The target is a cytidine deaminase from an unclassified Sphingomonas.

Target sequence: MNDVKPQHLIAEARKAARNAYAPYSGFGVGAAVLLTDGTIVTGANFENASYGLSLCAETVALATISAQGRLRDVAEIGVIGGLIGPDGPQGTTPVSPCGRCRQIINEAAQLGDRDLPIHCGAAEGDAITTYKLSELLPAAFGPKDLL

Starting binder sequence: GTRERVIEILEKAAEKDGSRMEALLERYRNGKFTLRQLKFFAEYYEDESEIMPDYREIAELLQEAIRLIEEAQ

Computed backbone of the complex, before any changes:
């Protein structure tokens, strides 16, 4: 199970990315979040005509998780993205979370007391680059600083 | 010209966030670029700069690219 987890999360992220709503950027992202009980929750872009209201795929997934009362249970995250073509996102370059999403992921990571692996894949192909959240957001601000 | 200047700007932006800016640069080189996409990303990186301070430079670069493209029309 652990040997195939990154590839499985990437596959789930790709399924979610087909539903990305990204007419303004043209860049579709999908995310798959593994919970500690083995459940996977997905998200995809949810952009808005007022651009600042746009939500990234990871945010959609984590907001869903929070609404289920499971924000402390986040274990791993997979993300993919690319420019949207006729059949959805495309390209072979791995995609990492944006800064806003790194901060949102950090909220969950601190609540669950885990430095999360984040598997960054591409829309196509087998390339995966894995980071720990602490590598992407060193010296992070979070609940431990306020609560 | 304008094309070469915009390419240089997007190359600099990609040095700071290659995930999205390399994709945008590729679209610009291939003539499939839209000014709307550029404006979306300029606002995106401005907002991102509160968490990722280095992204303010990306926002400024994209604003300059917008200016160059609009002046050339």
């Amino acid at each position: 199970m652990n040997d195939v987890k990154p590839q499985h999360l990437i596959a789930e992220a790709r399924k979610a990315a087909r539903n990305a709503y990204a007419p303004y950027s043209g860049f579709g992202v999908g995310a798959a979040v593994l919970l500690t009980d083995g459940t996977i929750v997905t998200g995809a872009n949810f952009e808005n005509a007022s651009y600042g209201l746009s939500l990234c795929a990871e945010t959609v997934a984590l907001a869903t998780i929070s609404a289920q009362g499971r924000l402390r249970d986040v274990a791993e995250i997979g993300v993919i993205g690319g420019l949207i073509g006729p059949d959805g996102p495309q390209g072979t370059t791995p995609v990492s979370p944006c800064g806003r999403c790194r901060q949102i992921i950090n909220e969950a990571a601190q609540l669950g007391d885990r430095d999360l692996p984040i598997h960054c894949g591409a829309a196509e192909g087998d390339a995966i680059t894995t980071y720990k959240l602490s590598e992407l957001l060193p010296a992070a601000f979070g609940p431990k600083d306020l609560l | 010209g304008t094309r070469e200047r915009v390419i240089e700007i997007l190359e600099k932006a990609a040095e700071k966030d290659g995930s999205r800016m390399e994709a945008l640069l590729e679209r610009y080189r291939n003539g499939k670029f839209t000014l709307r996409q550029l404006k979306f990303f300029a606002e995106y990186y401005e907002d991102e700069s509160e968490i990722m301070p280095d992204y303010r430079e990306i926002a400024e670069l994209l604003q300059e690219a917008i200016r160059l493209i609009e002046e050339a029309q």

Nothing was tested at the bench: all structures and all effects on binding are a model's predictions.

The first step gave the binder histidine in place of Phe41, which lay against the target's Ser25, and tryptophan in place of Tyr55, which grazed the target's Arg102. The variant scored level with the baseline, our starting design, and was set aside. His41 still met Ser25 and Trp55 reached the target's Cys98, while the binder's Gln37 lost a hydrogen bond. Small gains and losses may have cancelled.

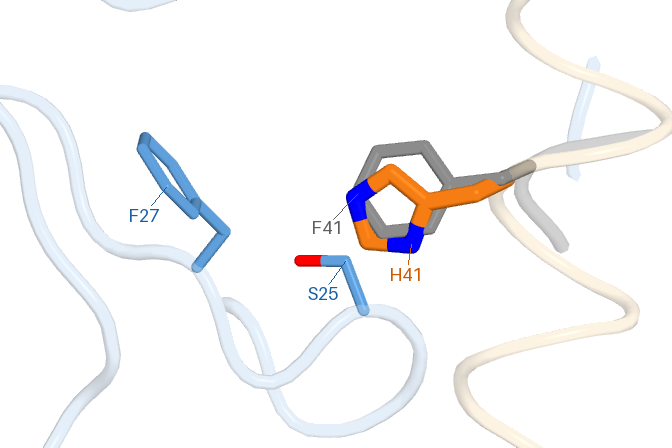
Histidine in place of Phe41 near Ser25 and Phe27, with the old side chain gray, the new one orange and target residues blue. Each close-up shows one of several predicted models, with close polar atoms joined by dashes; the description keeps to bonds found in a majority of the models.

Next came tryptophan in place of Ser19, isoleucine in place of Arg20, glycine in place of Ala23 and leucine in place of Phe41. On the target, Ser19 had touched Val95, Arg20 had met Phe27 and hydrogen-bonded to the Ser96 backbone, Ala23 had touched Phe27 and Leu83, and Phe41 Ser25. This variant scored below the baseline. The model could not place it reliably, so no single replacement could be blamed.

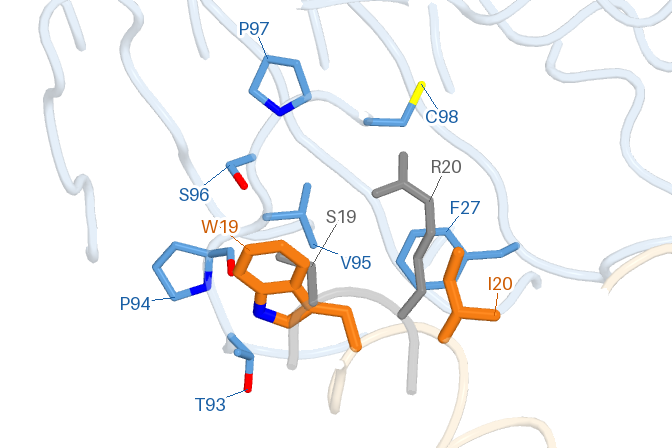
Tryptophan in place of Ser19 and isoleucine in place of Arg20, near the target's Phe27, Val95 and Ser96.

Step three tried alanine in place of Arg20, leucine in place of Glu48 and asparagine in place of Ile51. Arg20 sat by the target's Phe27 and Ser96. In the binder's third helix, Glu48 hydrogen-bonded to the backbone of the target's Gly99 and Arg100, and Ile51 covered those residues and Gln103. The changes were predicted to destabilize the complex severely. No dependable pose emerged, but leucine's side chain cannot accept hydrogen bonds, which may have mattered.

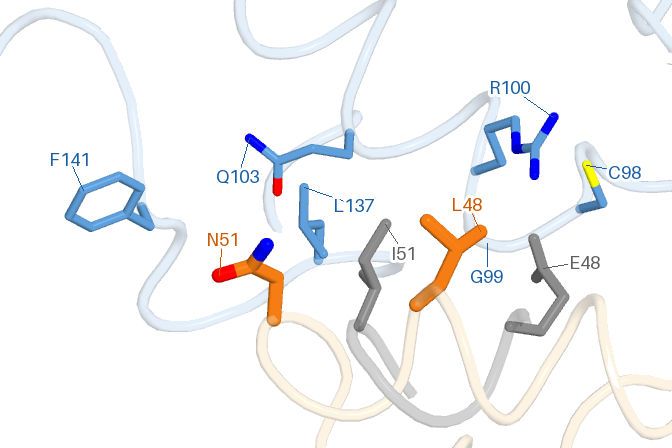
Leucine in place of Glu48 and asparagine in place of Ile51, near the target's Gly99, Arg100 and Gln103.

Then came methionine in place of Phe41, histidine in place of Glu48 and isoleucine in place of Met52. The old residues had touched the target's Ser25, Cys98 through Arg100, and Gly99 and Arg102, respectively. By the model, this binder was far less likely to bind. Its placement was uncertain, though the missing negative charge at 48 was a plausible cause.

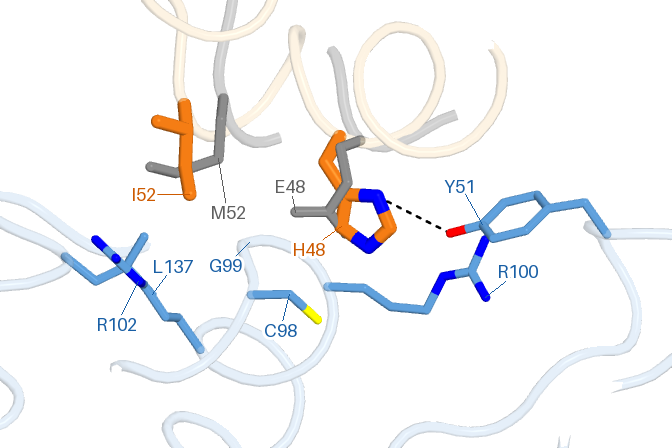
Histidine in place of Glu48 and isoleucine in place of Met52, near the target's Gly99, Arg100 and Arg102.

Step five put arginine in place of Glu22, which had no lasting contact, alanine in place of Gln37, which bonded to the target's Ser25 backbone, and lysine in place of Glu48, by the target's Gly99 and Arg100. It scored far below the baseline, with no trustworthy pose. Gly99 and Arg100 begin a helix, where exposed backbone NH groups generally favor an acid, so lysine probably suited the spot poorly.

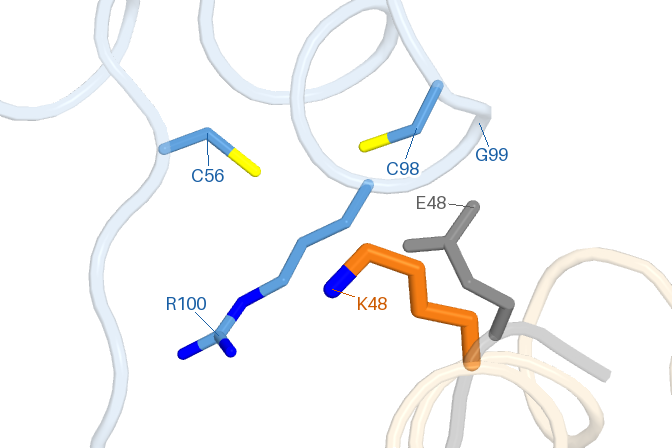
Lysine in place of Glu48, near the target's Cys98, Gly99 and Arg100.

Step six used leucine in place of both Phe40 and Ile51. Phe40 nestled among the target's Tyr24, Ser25, Glu47, Tyr51 and Ser54, while Ile51 lay over Gly99, Arg100 and Gln103. The pair was predicted to destabilize the complex. The pose was unresolved, but leucine may have filled the ring's broad pocket badly.

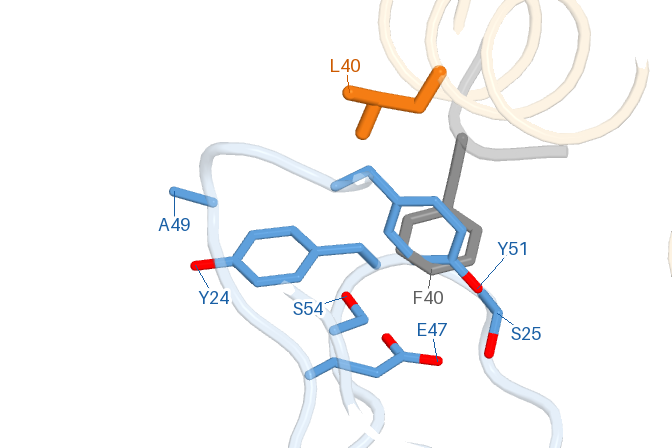
Leucine in place of Phe40, near the target's Tyr24, Ser25, Tyr51 and Ser54.

Step seven was a single replacement, aspartate in place of Glu48, the residue bonded to the target's Gly99 and Arg100 backbone. It scored above the baseline and took over that role. Asp48 made the same contacts, so they did not explain the gain. Perhaps the shorter acid gave up less freedom in capping the target's helix.

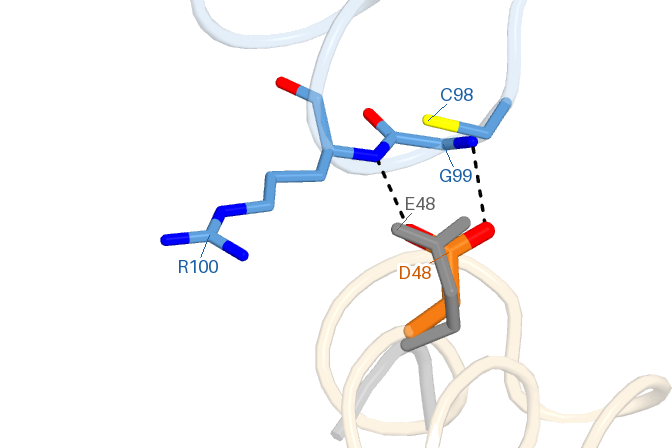
Aspartate in place of Glu48, beside the target's Cys98, Gly99 and Arg100.

Then came methionine in place of both Arg36, which rested on the target's Tyr24, and Tyr44, which rested on its Cys98. The model judged this binder more likely to bind, and both were kept. Met36 stayed on Tyr24, Met44 only brushed Cys98 and Arg100, and the binder's Asp48 gained a salt bridge to Arg100, although Gln37 lost its hydrogen bond. Removing the bulky tyrosine may have let the charges approach.

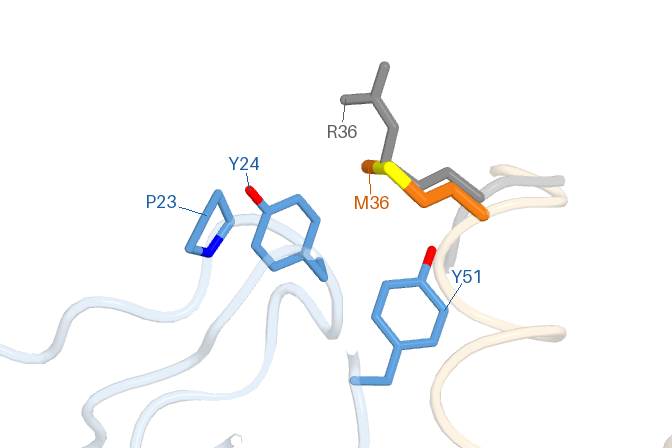
Methionine in place of Arg36, near the target's Pro23, Tyr24 and Tyr51.

Step nine brought asparagine in place of both Arg27 and Gln37, glutamine in place of Glu43 and glutamate in place of Asp47. Their target partners had been Leu83, Ser25, Tyr51 and, through a salt bridge, Arg100. The set was predicted to stabilize the complex and became the baseline. All those partners were retained, and Asn37 added hydrogen bonds to the target's backbone at Tyr24 and Ser25. That was the likeliest benefit, though it was never isolated.

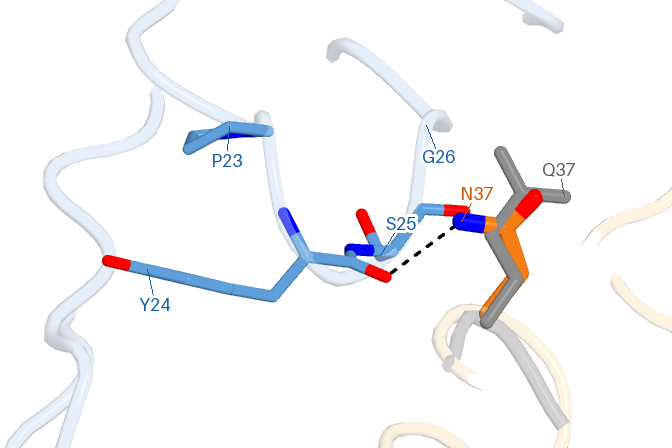
Asparagine in place of Gln37, beside the target's Tyr24 and Ser25.

Step ten put tyrosine in place of Arg20, which touched the target's Phe27 and Cys98 and bonded to its Ser96 backbone, and alanine in place of Glu71, which had no steady partner. The result scored below the baseline. Tyr20 lay on the target's Phe27, Val95 and Cys98, the binder's Ser19 took over bonding to Ser96, and its Met44 left the target's Tyr51. These shifts offered no clear explanation.

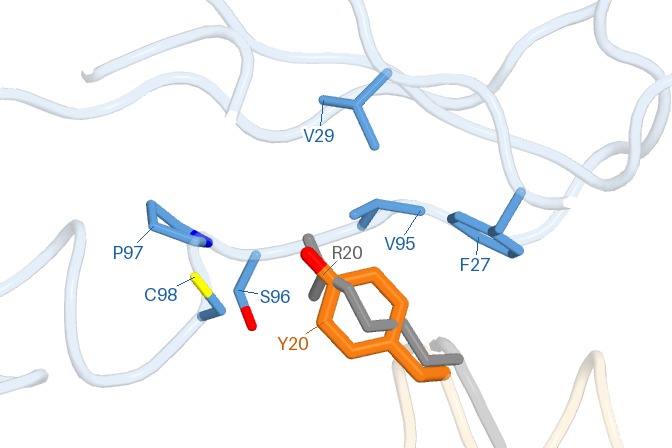
Tyrosine in place of Arg20, near the target's Phe27, Val95 and Cys98.

Tyrosine in place of Arg20 returned in step eleven, with aspartate in place of Glu26 and isoleucine in place of Phe33, neither of which had held a steady contact. This combination was predicted to stabilize the complex and was carried forward. Tyr20 settled on the target's Val29, Val95 and Cys98, Asp26 hydrogen-bonded to its Thr93, and Ile33 skimmed its Phe27 and Leu83. Since tyrosine appeared in both steps, the accompanying replacements apparently made the difference.

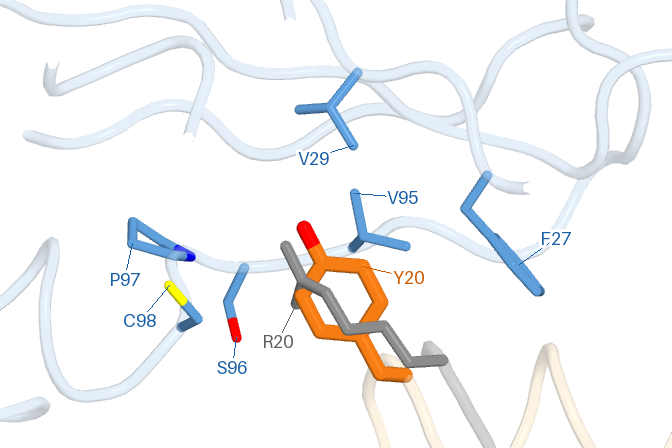
Tyrosine in place of Arg20, near the target's Val29, Val95 and Cys98.

Next was glutamate in place of Phe41, whose ring now touched the target's Ser25 and Phe27. The binder became less likely to bind, by the model. Glu41 hardly reached Ser25, and the binder's Tyr20 slipped off the target's Val29 and Cys98. A charged side chain was probably a poor substitute for ring against ring.

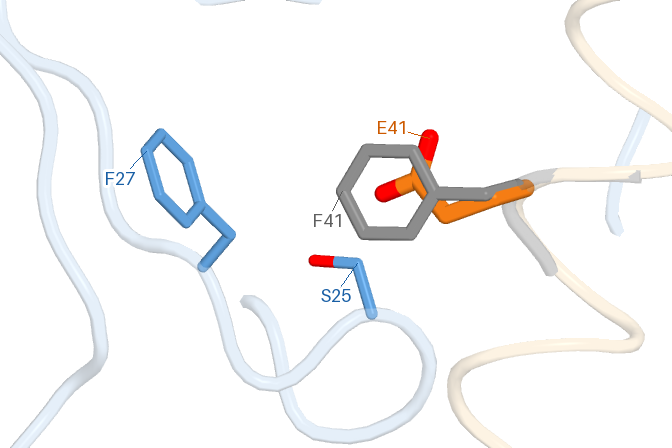
Glutamate in place of Phe41, near the target's Ser25 and Phe27.

Step thirteen tried glycine in place of Ser19, which hydrogen-bonded to the target's Ser96, and tyrosine in place of Lys32, which leaned on its Leu83. The variant scored far below the baseline. Tyr32 kept Leu83, but Gly19 lost the bonds, and the binder's Asp26 let go of the target's Thr93. Glycine may have loosened the binder's loop.

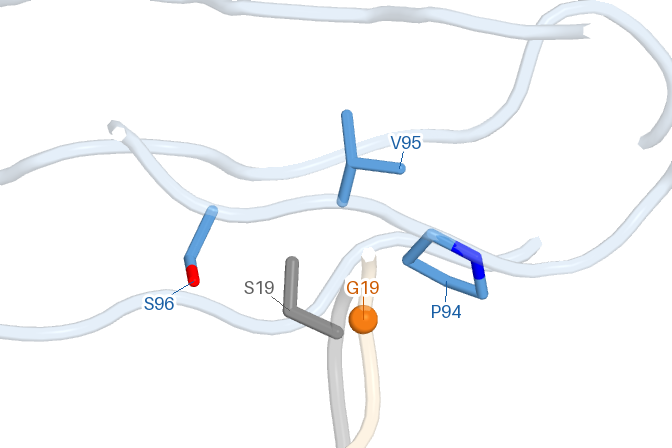
Glycine in place of Ser19, near the target's Pro94, Val95 and Ser96.

Then came glycine in place of Ala23, which sat against the target's Phe27 and Thr93, and alanine in place of Met52, which lightly touched its Gly99, Arg102, Leu136 and Leu137. A large destabilization of the complex was predicted. Neither new residue held a contact, and the binder's Asp26 and Asp48 lost their bonds to the target's Thr93 and Gly99. Trimming likely left gaps, and glycine also tends to weaken a helix.

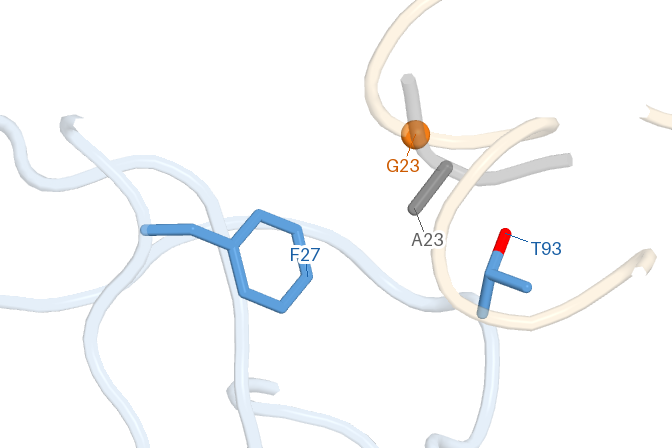
Glycine in place of Ala23, near the target's Phe27 and Thr93.

Step fifteen put aspartate in place of Gly18, which had no regular partner, and isoleucine in place of Leu24, which touched the target's Phe27. It scored above the baseline, and both were adopted. Ile24 kept Phe27, while Asp18 formed a salt bridge with the target's Arg102 and bonded through its own backbone to Ser96. The binder's Ser19 switched to a backbone-to-backbone bond with Ser96. Together these probably anchored the loop.

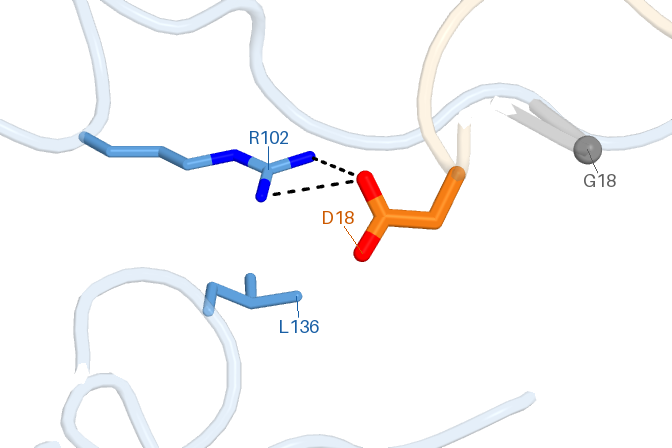
Aspartate in place of Gly18, near the target's Arg102 and Leu136.

Step sixteen restored arginine in place of Tyr20, glutamine in place of Asn37 and glutamate in place of Asp48. On the target, these positions held the Val29, Val95 and Cys98 patch, the Tyr24 and Ser25 backbone, and Gly99 and Arg100, respectively. By the model, binding became much less likely. Arg20 kept only Cys98, Gln37 lost the Tyr24 bond, Glu48 lost its hold on Arg100, and the binder's Asp18 parted from Arg102. The longer side chains may have fitted this close interface poorly.

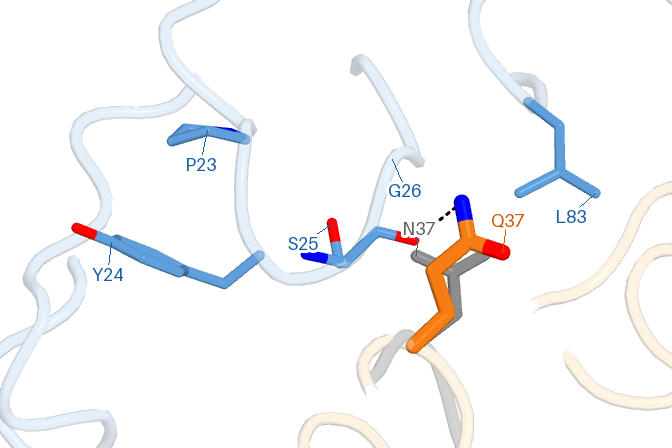
Glutamine in place of Asn37, near the target's Tyr24, Ser25 and Gly26.

Then came tryptophan in place of both Met36, on the target's Tyr24, and Asn37, bonded to its Tyr24 and Ser25 backbone. This scored far below the baseline, and the model found no convincing arrangement. Such large adjacent rings may have crowded the target's loop.

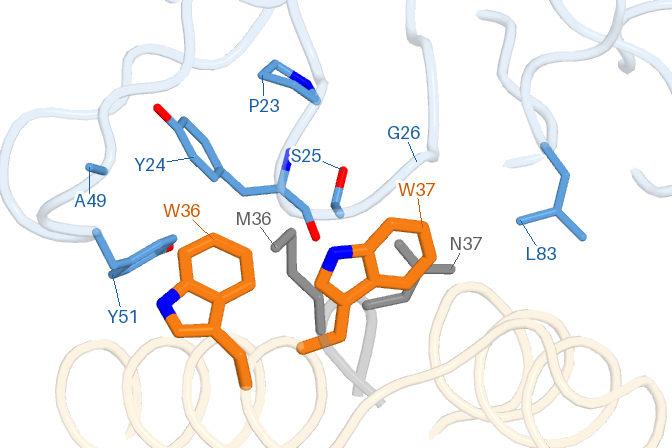
Tryptophan in place of Met36 and Asn37, near the target's Tyr24 and Ser25.

Step eighteen tried glutamate in place of Ser19, leucine in place of Phe40 and glutamine in place of Met44. The old residues had met the target's Ser96 backbone, its pocket around Tyr24 and Tyr51, and its Cys98. The changes were predicted to destabilize the complex greatly. With no reliable pose the cause stayed open, although leucine at 40 had also featured in step six.

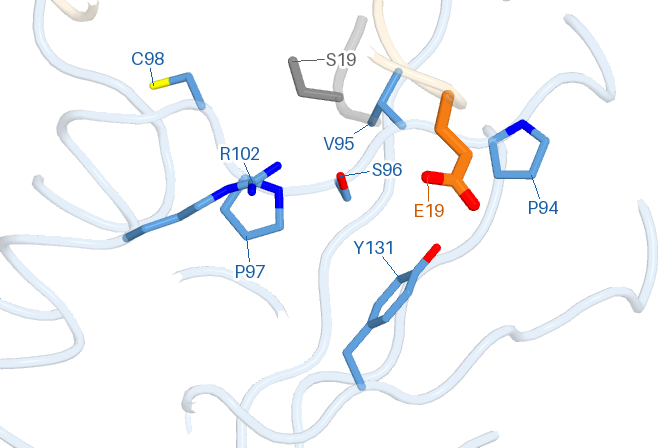
Glutamate in place of Ser19, overlaid on the earlier design's pose near the target's Val95, Ser96 and Arg102.

The best design overall came from step fifteen and carried the replacements of steps seven, eight, nine and eleven as well. It scored far above the start, with a confidently predicted interface.

Final binder sequence: GTRERVIEILEKAAEKDDSYMEAILDNYRNGKITLMNLKFFAQMYEEDSEIMPDYREIAELLQEAIRLIEEAQ

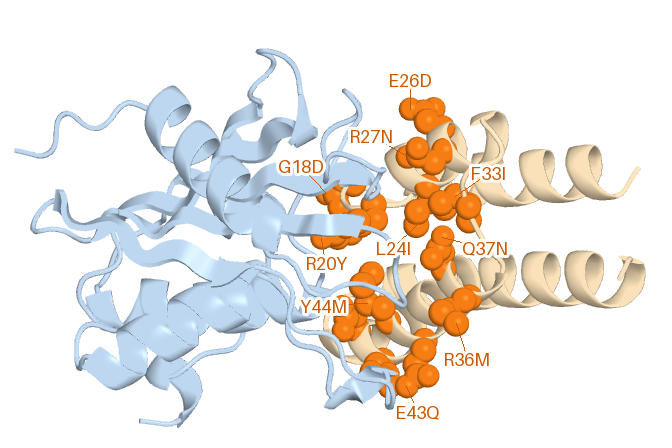
The whole final complex, with the target pale blue, the binder pale orange and side chains that differ from the start as orange spheres.

So what does this target want? The predictions favor acids facing its arginines: a short aspartate at binder position 48 against the Gly99 and Arg100 backbone, glutamate at 47 for Arg100, and aspartate at 18 for Arg102. They favor small polar residues for hydrogen bonding, with Asn37 at the target's Tyr24 and Ser25, Ser19 at its Ser96 and Asp26 at its Thr93. For packing, they favor the binder's Phe40 in the pocket by Tyr24 and Tyr51, a ring at 41 by the target's Phe27, and Ala23, Met36, Met44 and Ile51, with Tyr20 in the right company.

They disfavor losing the acid at 48, glutamate at 41, leucine at 40, glycine at 19 or 23, and tryptophans at 36 and 37. Only the aspartate at 48 and the glutamate at 41 were tried alone, so the other preferences are inferred from combinations.